Student: The target is a DUF669 domain-containing protein, with this sequence: MSEENYNWNKFDKAVDVDEIKKDIKDAEDNSGDYPEIPDDTYEVSVAQMELKESKKGDPMLSIRYKIESGEYKGSLIFYNGVMQPNSQYVGLQIHNNDEMLRSLGVFEDDEVEFNGFKDYADLIMDIAEEVSDNDEYHYELEQTTNKKNKDFKDLKILKLLD

The starting binder is an antibody Fv: VH: EVQLVQSGAEVKKPGSSVKVSCKASGGNFRLFRFSWVRQAPGQGLEWMGVILAIRGKTNYAQKFQGRVTITADESTSTAYMELSSLRSEDTAVYYCARLRRRHLHLDSWGQGTLVTVSS VL: NFMLTQPHSVSESPGKTVTISCTRSSGSIGSSSVQWYQQRPGSAPTTVIYENKKRPSGVPDRFSGSIDSSSNSASLTISGLKTEDEADYYCQSSESSVIYLVFGGGTKLTVL

The predicted pose of the binder on its target:
């Protein structure tokens, strides 16, 4: 395939250039002397949390966790829970996001329910307002490497710290 | 199903304190938000405050700030409301209720506790 | 903070329709959900409407709730009135940014 014949515009349809620029800036801000974050359990807070569009235009739960203690203090761990409305897996994707939201300890389990993406965005915003940059909400976050694809990490909140 | 059972009626003298209990059954007590609401005889409902059980984090209505203390004890699944410096106008039925965080709805209520303040 | 104002009392005959208003003094009525509670004498309040217009299981569909942004108010409407509907009714809302609840003053409904 020649580079002259390749239609690069098809990728621009699936991306938010401003969000990519933010991601690039975030990577530059985090590129100092910090090593890659190994699999472990970390004490974290929520630095940022929102429902946004993935680069392919799908709704995505985005959580930026910040490590609060130990060797990697100040480093960021990202949770990106995409929900693809046209995928046969969207139910599982939403379920996984529901479990992450429940683990943050703001809502009771039956209050975390998908009733459309507008409602879900409001739900996520309510949680974000309570937990973001809040020293009263620290968590044990477990990072493990996905057994089927070693390029991906699985994140799990083990408990809300006292 | 969440059920809230409150302690029995109390008679108190002016200047004293009262502590009303609210025992919860069902649900996950650590995640409960307990709200306290009072109602003087022939009067309306008056919100007093709320506690998030797992954090002990409270917010009180301005009218009661400095006189009310709301606490939660996970080991007994019980919330408490203590009102100090009692006056005759504090005579009321005191309710505990579960506050749903999402839309701030009081969806389960205790049976109420009559507190009478008289000399 | 804001206040919620309700009429002190309303009355109506069985089979008719009554509407109880709940007017917010400052800020938008639409900025937070409005709940309605029914309280019979000697009993704890129970929910008849939450999230502006939703009914809990067991509440008949003759109870309905609405929001009117132009008058900055919520309304509880009870159609097909029955004598068992005779009770006190309270609206409740909250601050948008903190957990802080506000009740209306209450409305005594008499079914004649």
């Amino acid at each position: 395939m020649s580079e002259e014949n390749y239609n690069w515009n098809k990728f621009d349809k699936a991306v938010d250039v401003d969000e990519i620029k933010k991601d690039i800036k975030d990577a530059e801000d985090n590129s100092g002397d910090y090593p890659e974050i190994p699999d472990d359990t970390y004490e974290v807070s929520v630095a940022q949390m929102e429902l946004k569009e993935s680069k392919k235009g799908d709704p995505m739960l985005s959580i930026r966790y910040k490590i609060e203690s130990g060797e990697y203090k100040g480093s960021l761990i990202f949770y990106n829970g995409v929900m693809q409305p046209n995928s046969q897996y969207v139910g599982l994707q939403i379920h996984n996001n529901d479990e992450m939201l429940r683990s943050l300890g703001v809502f009771e389990d039956d209050e975390v329910e998908f009733n459309g993406f507008k409602d879900y965005a409001d739900l996520i915003m309510d949680i974000a307002e309570e937990v973001s940059d809040n020293d009263e909400y620290h968590y044990e976050l477990e990072q493990t490497t996905n057994k089927k694809n070693k390029d991906f990490k699985d994140l799990k909140i083990l408990k809300l710290l006292d | 199903e969440v059920q809230l059972v409150q302690s029995g009626a109390e008679v108190k003298k002016p200047g004293s304190s009262v502590k009303v209990s609210c025992k919860a059954s069902g649900g996950n007590f650590r995640l409960f938000r307990f709200s306290w609401v009072r109602q003087a005889p022939g009067q309306g409902l008056e919100w007093m405050g709320v506690i998030l059980a797992i954090r002990g984090k409270t917010n009180y209505a301005q009218k009661f700030q400095g006189r009310v203390t709301i606490t939660a004890d996970e080991s007994t699944s019980t919330a408490y409301m203590e009102l100090s410096s009692l006056r005759s106008e504090d005579t009321a039925v005191y309710y505990c209720a579960r506050l749903r965080r999402r839309h701030l709805h009081l969806d389960s209520w205790g049976q109420g506790t009559l507190v009478t303040v008289s000399s | 903070n804001f206040m919620l104002t309700q009429p002190h009392s309303v009355s109506e005959s069985p089979g008719k329709t009554v509407t109880i208003s709940c007017t917010r003094s400052s800020g938008s009525i639409g900025s937070s959900s409005v709940q309605w509670y029914q309280q019979r004498p000697g009993s704890a309040p129970t929910t008849v409407i939450y999230e502006n217009k939703k009914r809990p299981s067991g509440v008949p569909d003759r109870f309905s709730g609405s929001i009117d942004s132009s008058s900055n108010s919520a309304s509880l409407t009870i159609s097909g009135l029955k004598t068992e509907d005779e009770a006190d009714y309270y609206c409740q809302s909250s601050e948008s940014s903190v957990i802080y609840l506000v009740f209306g003053g209450g409305t005594k409904l008499t079914v004649l």

What is the site like?

Tutor: It is a strongly acidic surface of helices, loops and strands, with hydrophobic residues among the charges. The Fv meets it through the arginine-rich CDR loops of VH. All structures and binding effects here are computed, not measured. Numbering runs sequentially along each chain.

Student: What does VH R102→W do?

Tutor: This CDR-H3 arginine lies against target F107 and L123, forms a salt bridge with D119 and hydrogen-bonds to that residue's backbone. Its own backbone bonds to target E111. The variant scores far below the parent, meaning the best design so far, and is dropped. No reliable pose emerges, so I can only infer that a bulky, neutral ring suits this acidic spot poorly.

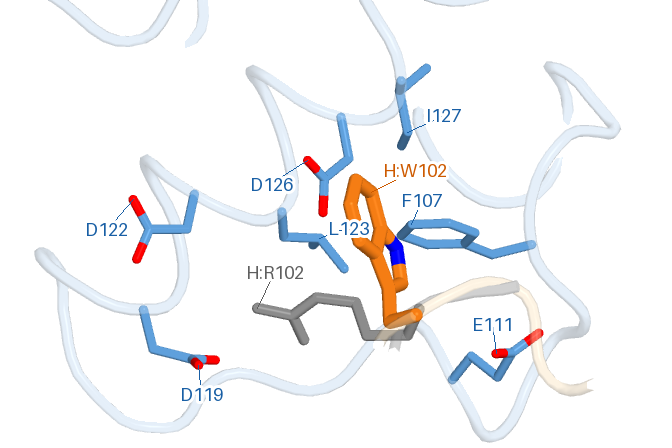
VH R102→W overlaid on the parent's pose, with the old side chain gray, the new one orange, and target residues including F107, E111, D119 and L123 blue. Here and below, any dashes link polar atoms that lie close in one sampled model; the text follows the consensus of the predictions, so the two can differ.

Student: And VH K57→N, in CDR-H2?

Tutor: The lysine only grazes target E136. Predicted affinity is essentially unchanged, and the parent stays. Asparagine makes no lasting contact, but there is apparently little to lose here.

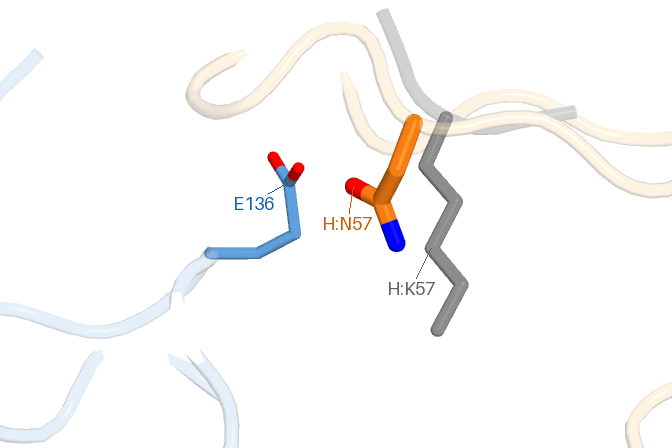
VH K57→N beside target E136.

Student: How about VH L31→K?

Tutor: This CDR-H1 leucine rests against target G105 and E108. The variant comes out ahead in the prediction and becomes the parent. Lysine still touches E108, and adds a salt bridge to target D109 and a hydrogen bond to the backbone of the target's R102. Its hydrocarbon stem and charged tip probably suit this acidic edge well enough to outweigh a loss elsewhere, the salt bridge from VH R100 to target E111.

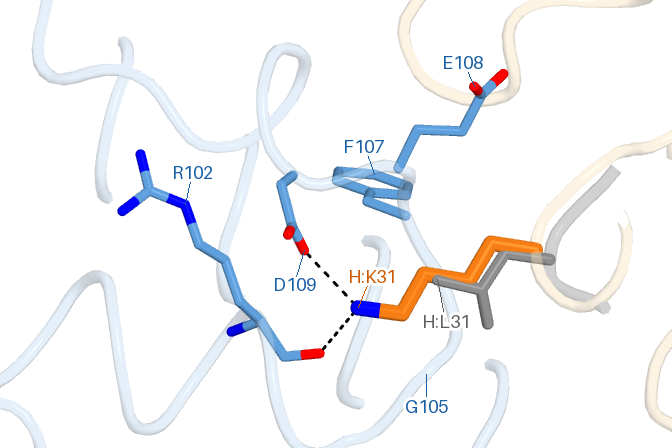
VH L31→K with target R102, G105, E108 and D109.

Student: What happens with VH R102→K?

Tutor: The arginine still engages target F107, E111, D119 and L123. Predicted affinity falls sharply, so it stays. As with tryptophan, the complex cannot be placed with confidence. Positive charge alone seems insufficient: arginine's longer reach and flat guanidinium group, able to donate hydrogen bonds in several directions, may both matter.

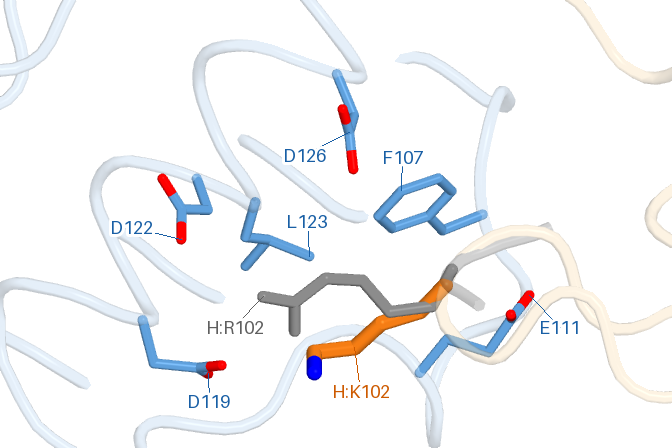
VH R102→K overlaid on the parent's pose, near target F107, E111, D119 and L123.

Student: What about VL K53→S?

Tutor: That CDR-L2 lysine has no persistent contact with the target. The variant ranks level with the parent and is not kept. Serine makes no stable contact either, which likely explains the tie.

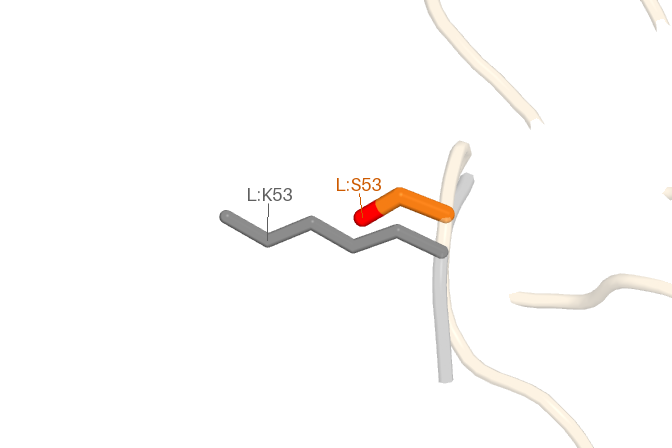
VL K53→S, with no target residue near enough to draw.

Student: How does VH I54→V fare?

Tutor: The isoleucine, in CDR-H2, leans on target L160. The prediction hardly moves, and the parent is retained. Valine, a carbon smaller, only brushes L160, and that looser contact appears to cost little.

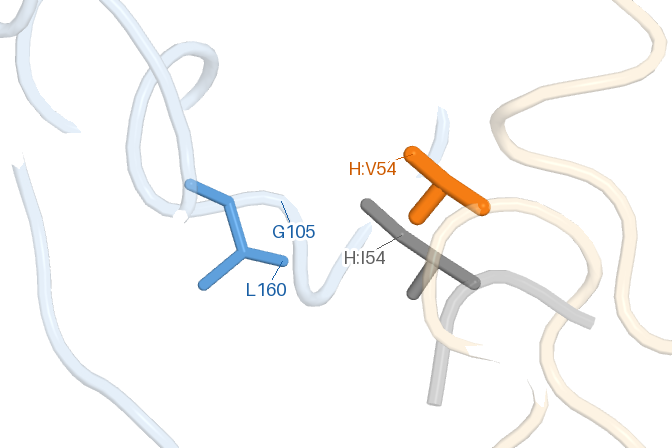
VH I54→V with target G105 and L160.

Student: And VH R30→L, in CDR-H1?

Tutor: This arginine pairs with target D162 in the starting design, but has no settled partner in the current parent. The variant scores about the same, so arginine remains. Leucine finds no partner either, suggesting that this position contributes little.

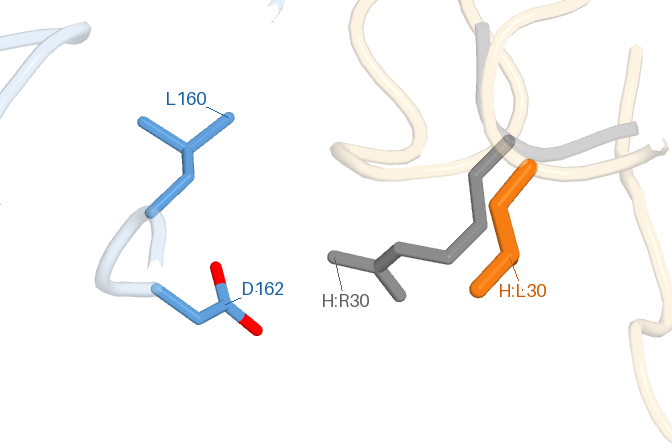
VH R30→L near target L160 and D162.

Student: What comes of VH I54→H?

Tutor: The parent's isoleucine sits against target L160. Predicted affinity holds steady, and the replacement is left behind. Histidine also lies against L160, so its ring seems an adequate substitute in this setting.

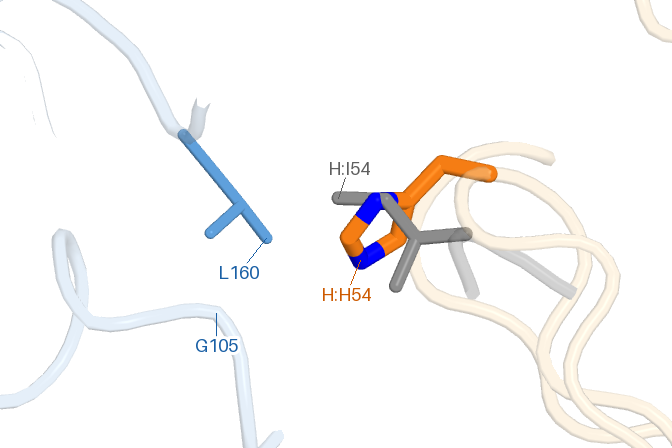
VH I54→H with target G105 and L160.

Student: What does VH R33→H do?

Tutor: From CDR-H1, the arginine hydrogen-bonds to the backbone of target V106 and forms a salt bridge with E130. The variant is predicted to bind more weakly and is discarded. Histidine keeps neither interaction and just skims target E108. VH K31 and F32 also lose their packing against E108, and K31 its bond to the backbone of target R102, although VH R102 gains a bond to the backbone of target E111. A shorter, mostly neutral side chain probably cannot anchor this loop as well.

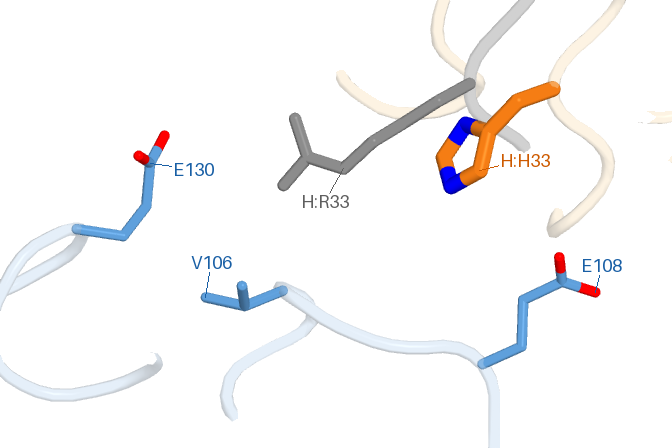
VH R33→H with target V106, E108 and E130.

Student: And VH R55→F?

Tutor: In the parent, this CDR-H2 arginine hydrogen-bonds to the backbones of target E136 and L161, touches E136 and D162, and makes a salt bridge with D162. Predicted affinity rises, and this becomes the parent, carrying VH K31 and F55. Phenylalanine gives up the polar contacts and nestles among target G105, Y137, Y139 and L160. Nearby, VH L52 now meets target V106, and VH K57 meets target Y137. Covering that aromatic, hydrophobic patch is plausibly worth more than polar bonds that compete with water.

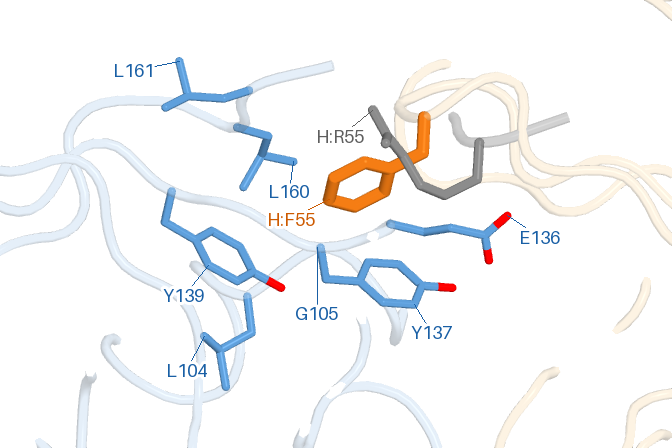
VH R55→F with target G105, E136, Y137, Y139, L160 and L161.

Student: How about VH R101→K?

Tutor: This CDR-H3 arginine rests on target F107, bonds through its own backbone to E111 and forms a salt bridge with E130. The variant ranks lower, leaving the parent in place. Lysine preserves the F107 and E111 contacts but misses E130, perhaps for lack of reach. CDR-H2 also loosens: VH L52 parts from target V106, and VH F55 from target G105 and Y139.

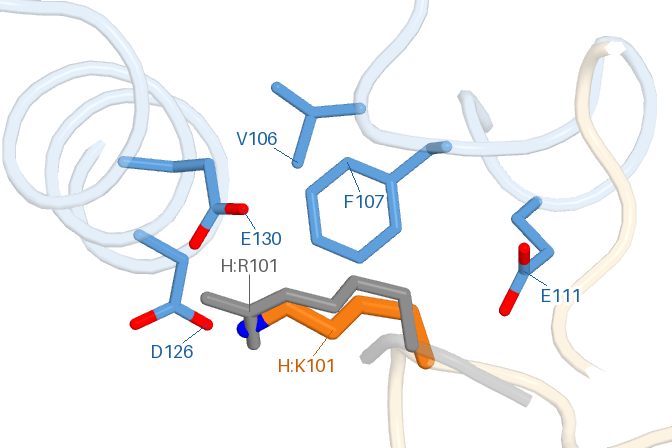
VH R101→K with target V106, F107, E111 and E130.

Student: What happens with VH I54→L?

Tutor: Isoleucine is still in contact with target L160. The variant comes out behind in the prediction and is set aside. Leucine makes only glancing contact with target G105 and L160, while VH L52 loses target V106 and VH F55 loses target G105 and Y139. Leucine is the same size but branches farther from the backbone, so its shape may unsettle its neighbours.

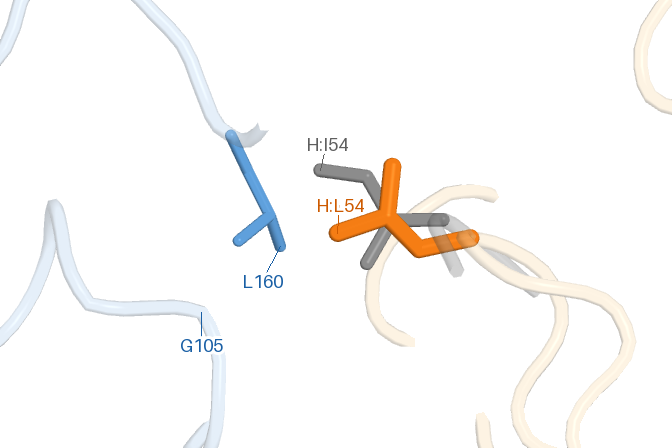
VH I54→L with target G105 and L160.

Student: And VH R101→N?

Tutor: The arginine has its contacts with target F107 and E111 and its salt bridge to E130. This variant ranks far lower, so the parent stands. Asparagine retains F107 and the backbone bond, and adds packing and a hydrogen bond with E111. VH R100 even regains its salt bridge to target E111. Yet E130 is lost, as with lysine, which suggests that this pairing matters more than the added contacts. Removing the positive charge as well may explain the larger drop.

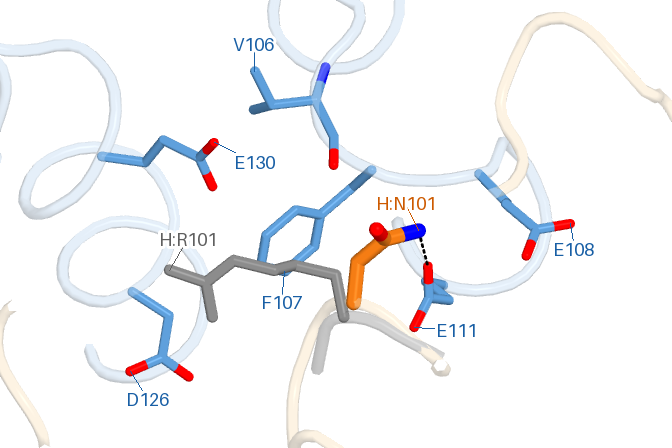
VH R101→N with target F107, E111 and E130.

Student: What does VH I54→V do in the current parent?

Tutor: The isoleucine touches target L160, now with VH F55 beside it. The variant scores above the parent and is carried forward. Valine also sits against L160, so the contacts do not explain the gain. The same replacement is neutral beside VH R55, so the smaller side chain may fit better beside phenylalanine.

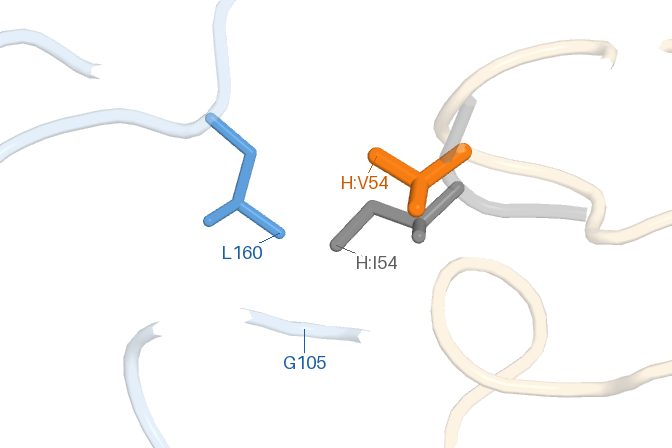
VH I54→V with target G105 and L160.

Student: Which design is best overall?

Tutor: The one with VH L31→K/I54→V/R55→F and an unchanged VL. It ranks far higher than the start, and its interface is predicted with confidence. Its sequence is: VH: EVQLVQSGAEVKKPGSSVKVSCKASGGNFRKFRFSWVRQAPGQGLEWMGVILAVFGKTNYAQKFQGRVTITADESTSTAYMELSSLRSEDTAVYYCARLRRRHLHLDSWGQGTLVTVSS VL: NFMLTQPHSVSESPGKTVTISCTRSSGSIGSSSVQWYQQRPGSAPTTVIYENKKRPSGVPDRFSGSIDSSSNSASLTISGLKTEDEADYYCQSSESSVIYLVFGGGTKLTVL

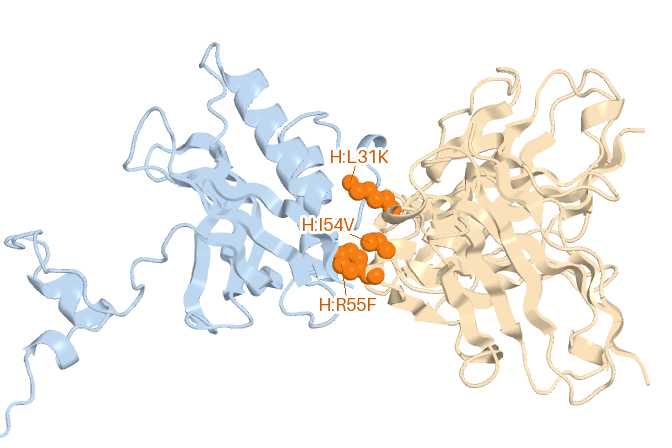
The whole final complex, with the target pale blue, the binder pale orange and the side chains of VH L31→K/I54→V/R55→F as orange spheres.

Student: So what does this target want from a binder?

Tutor: The predictions favor long, positive side chains facing the acidic residues, above all arginine at VH 33 and 101 for target E130, and at VH 102 for target D119. They also favor lysine at VH 31, reaching target D109. VH R98 and R100 both pair with target E108, though no variant tests them.

At the patch around target Y137, Y139 and L160, the preference turns hydrophobic: phenylalanine at VH 55, with a compact valine at VH 54. The replacements tried at VH 30, VH 57 and VL 53 make little difference, although VH K57 forms a salt bridge with target E136 in the final design.

The predictions argue against leucine at VH 54 beside the phenylalanine, and against giving up the arginines at VH 33, 101 and 102. At the latter two, even lysine is a poor substitute.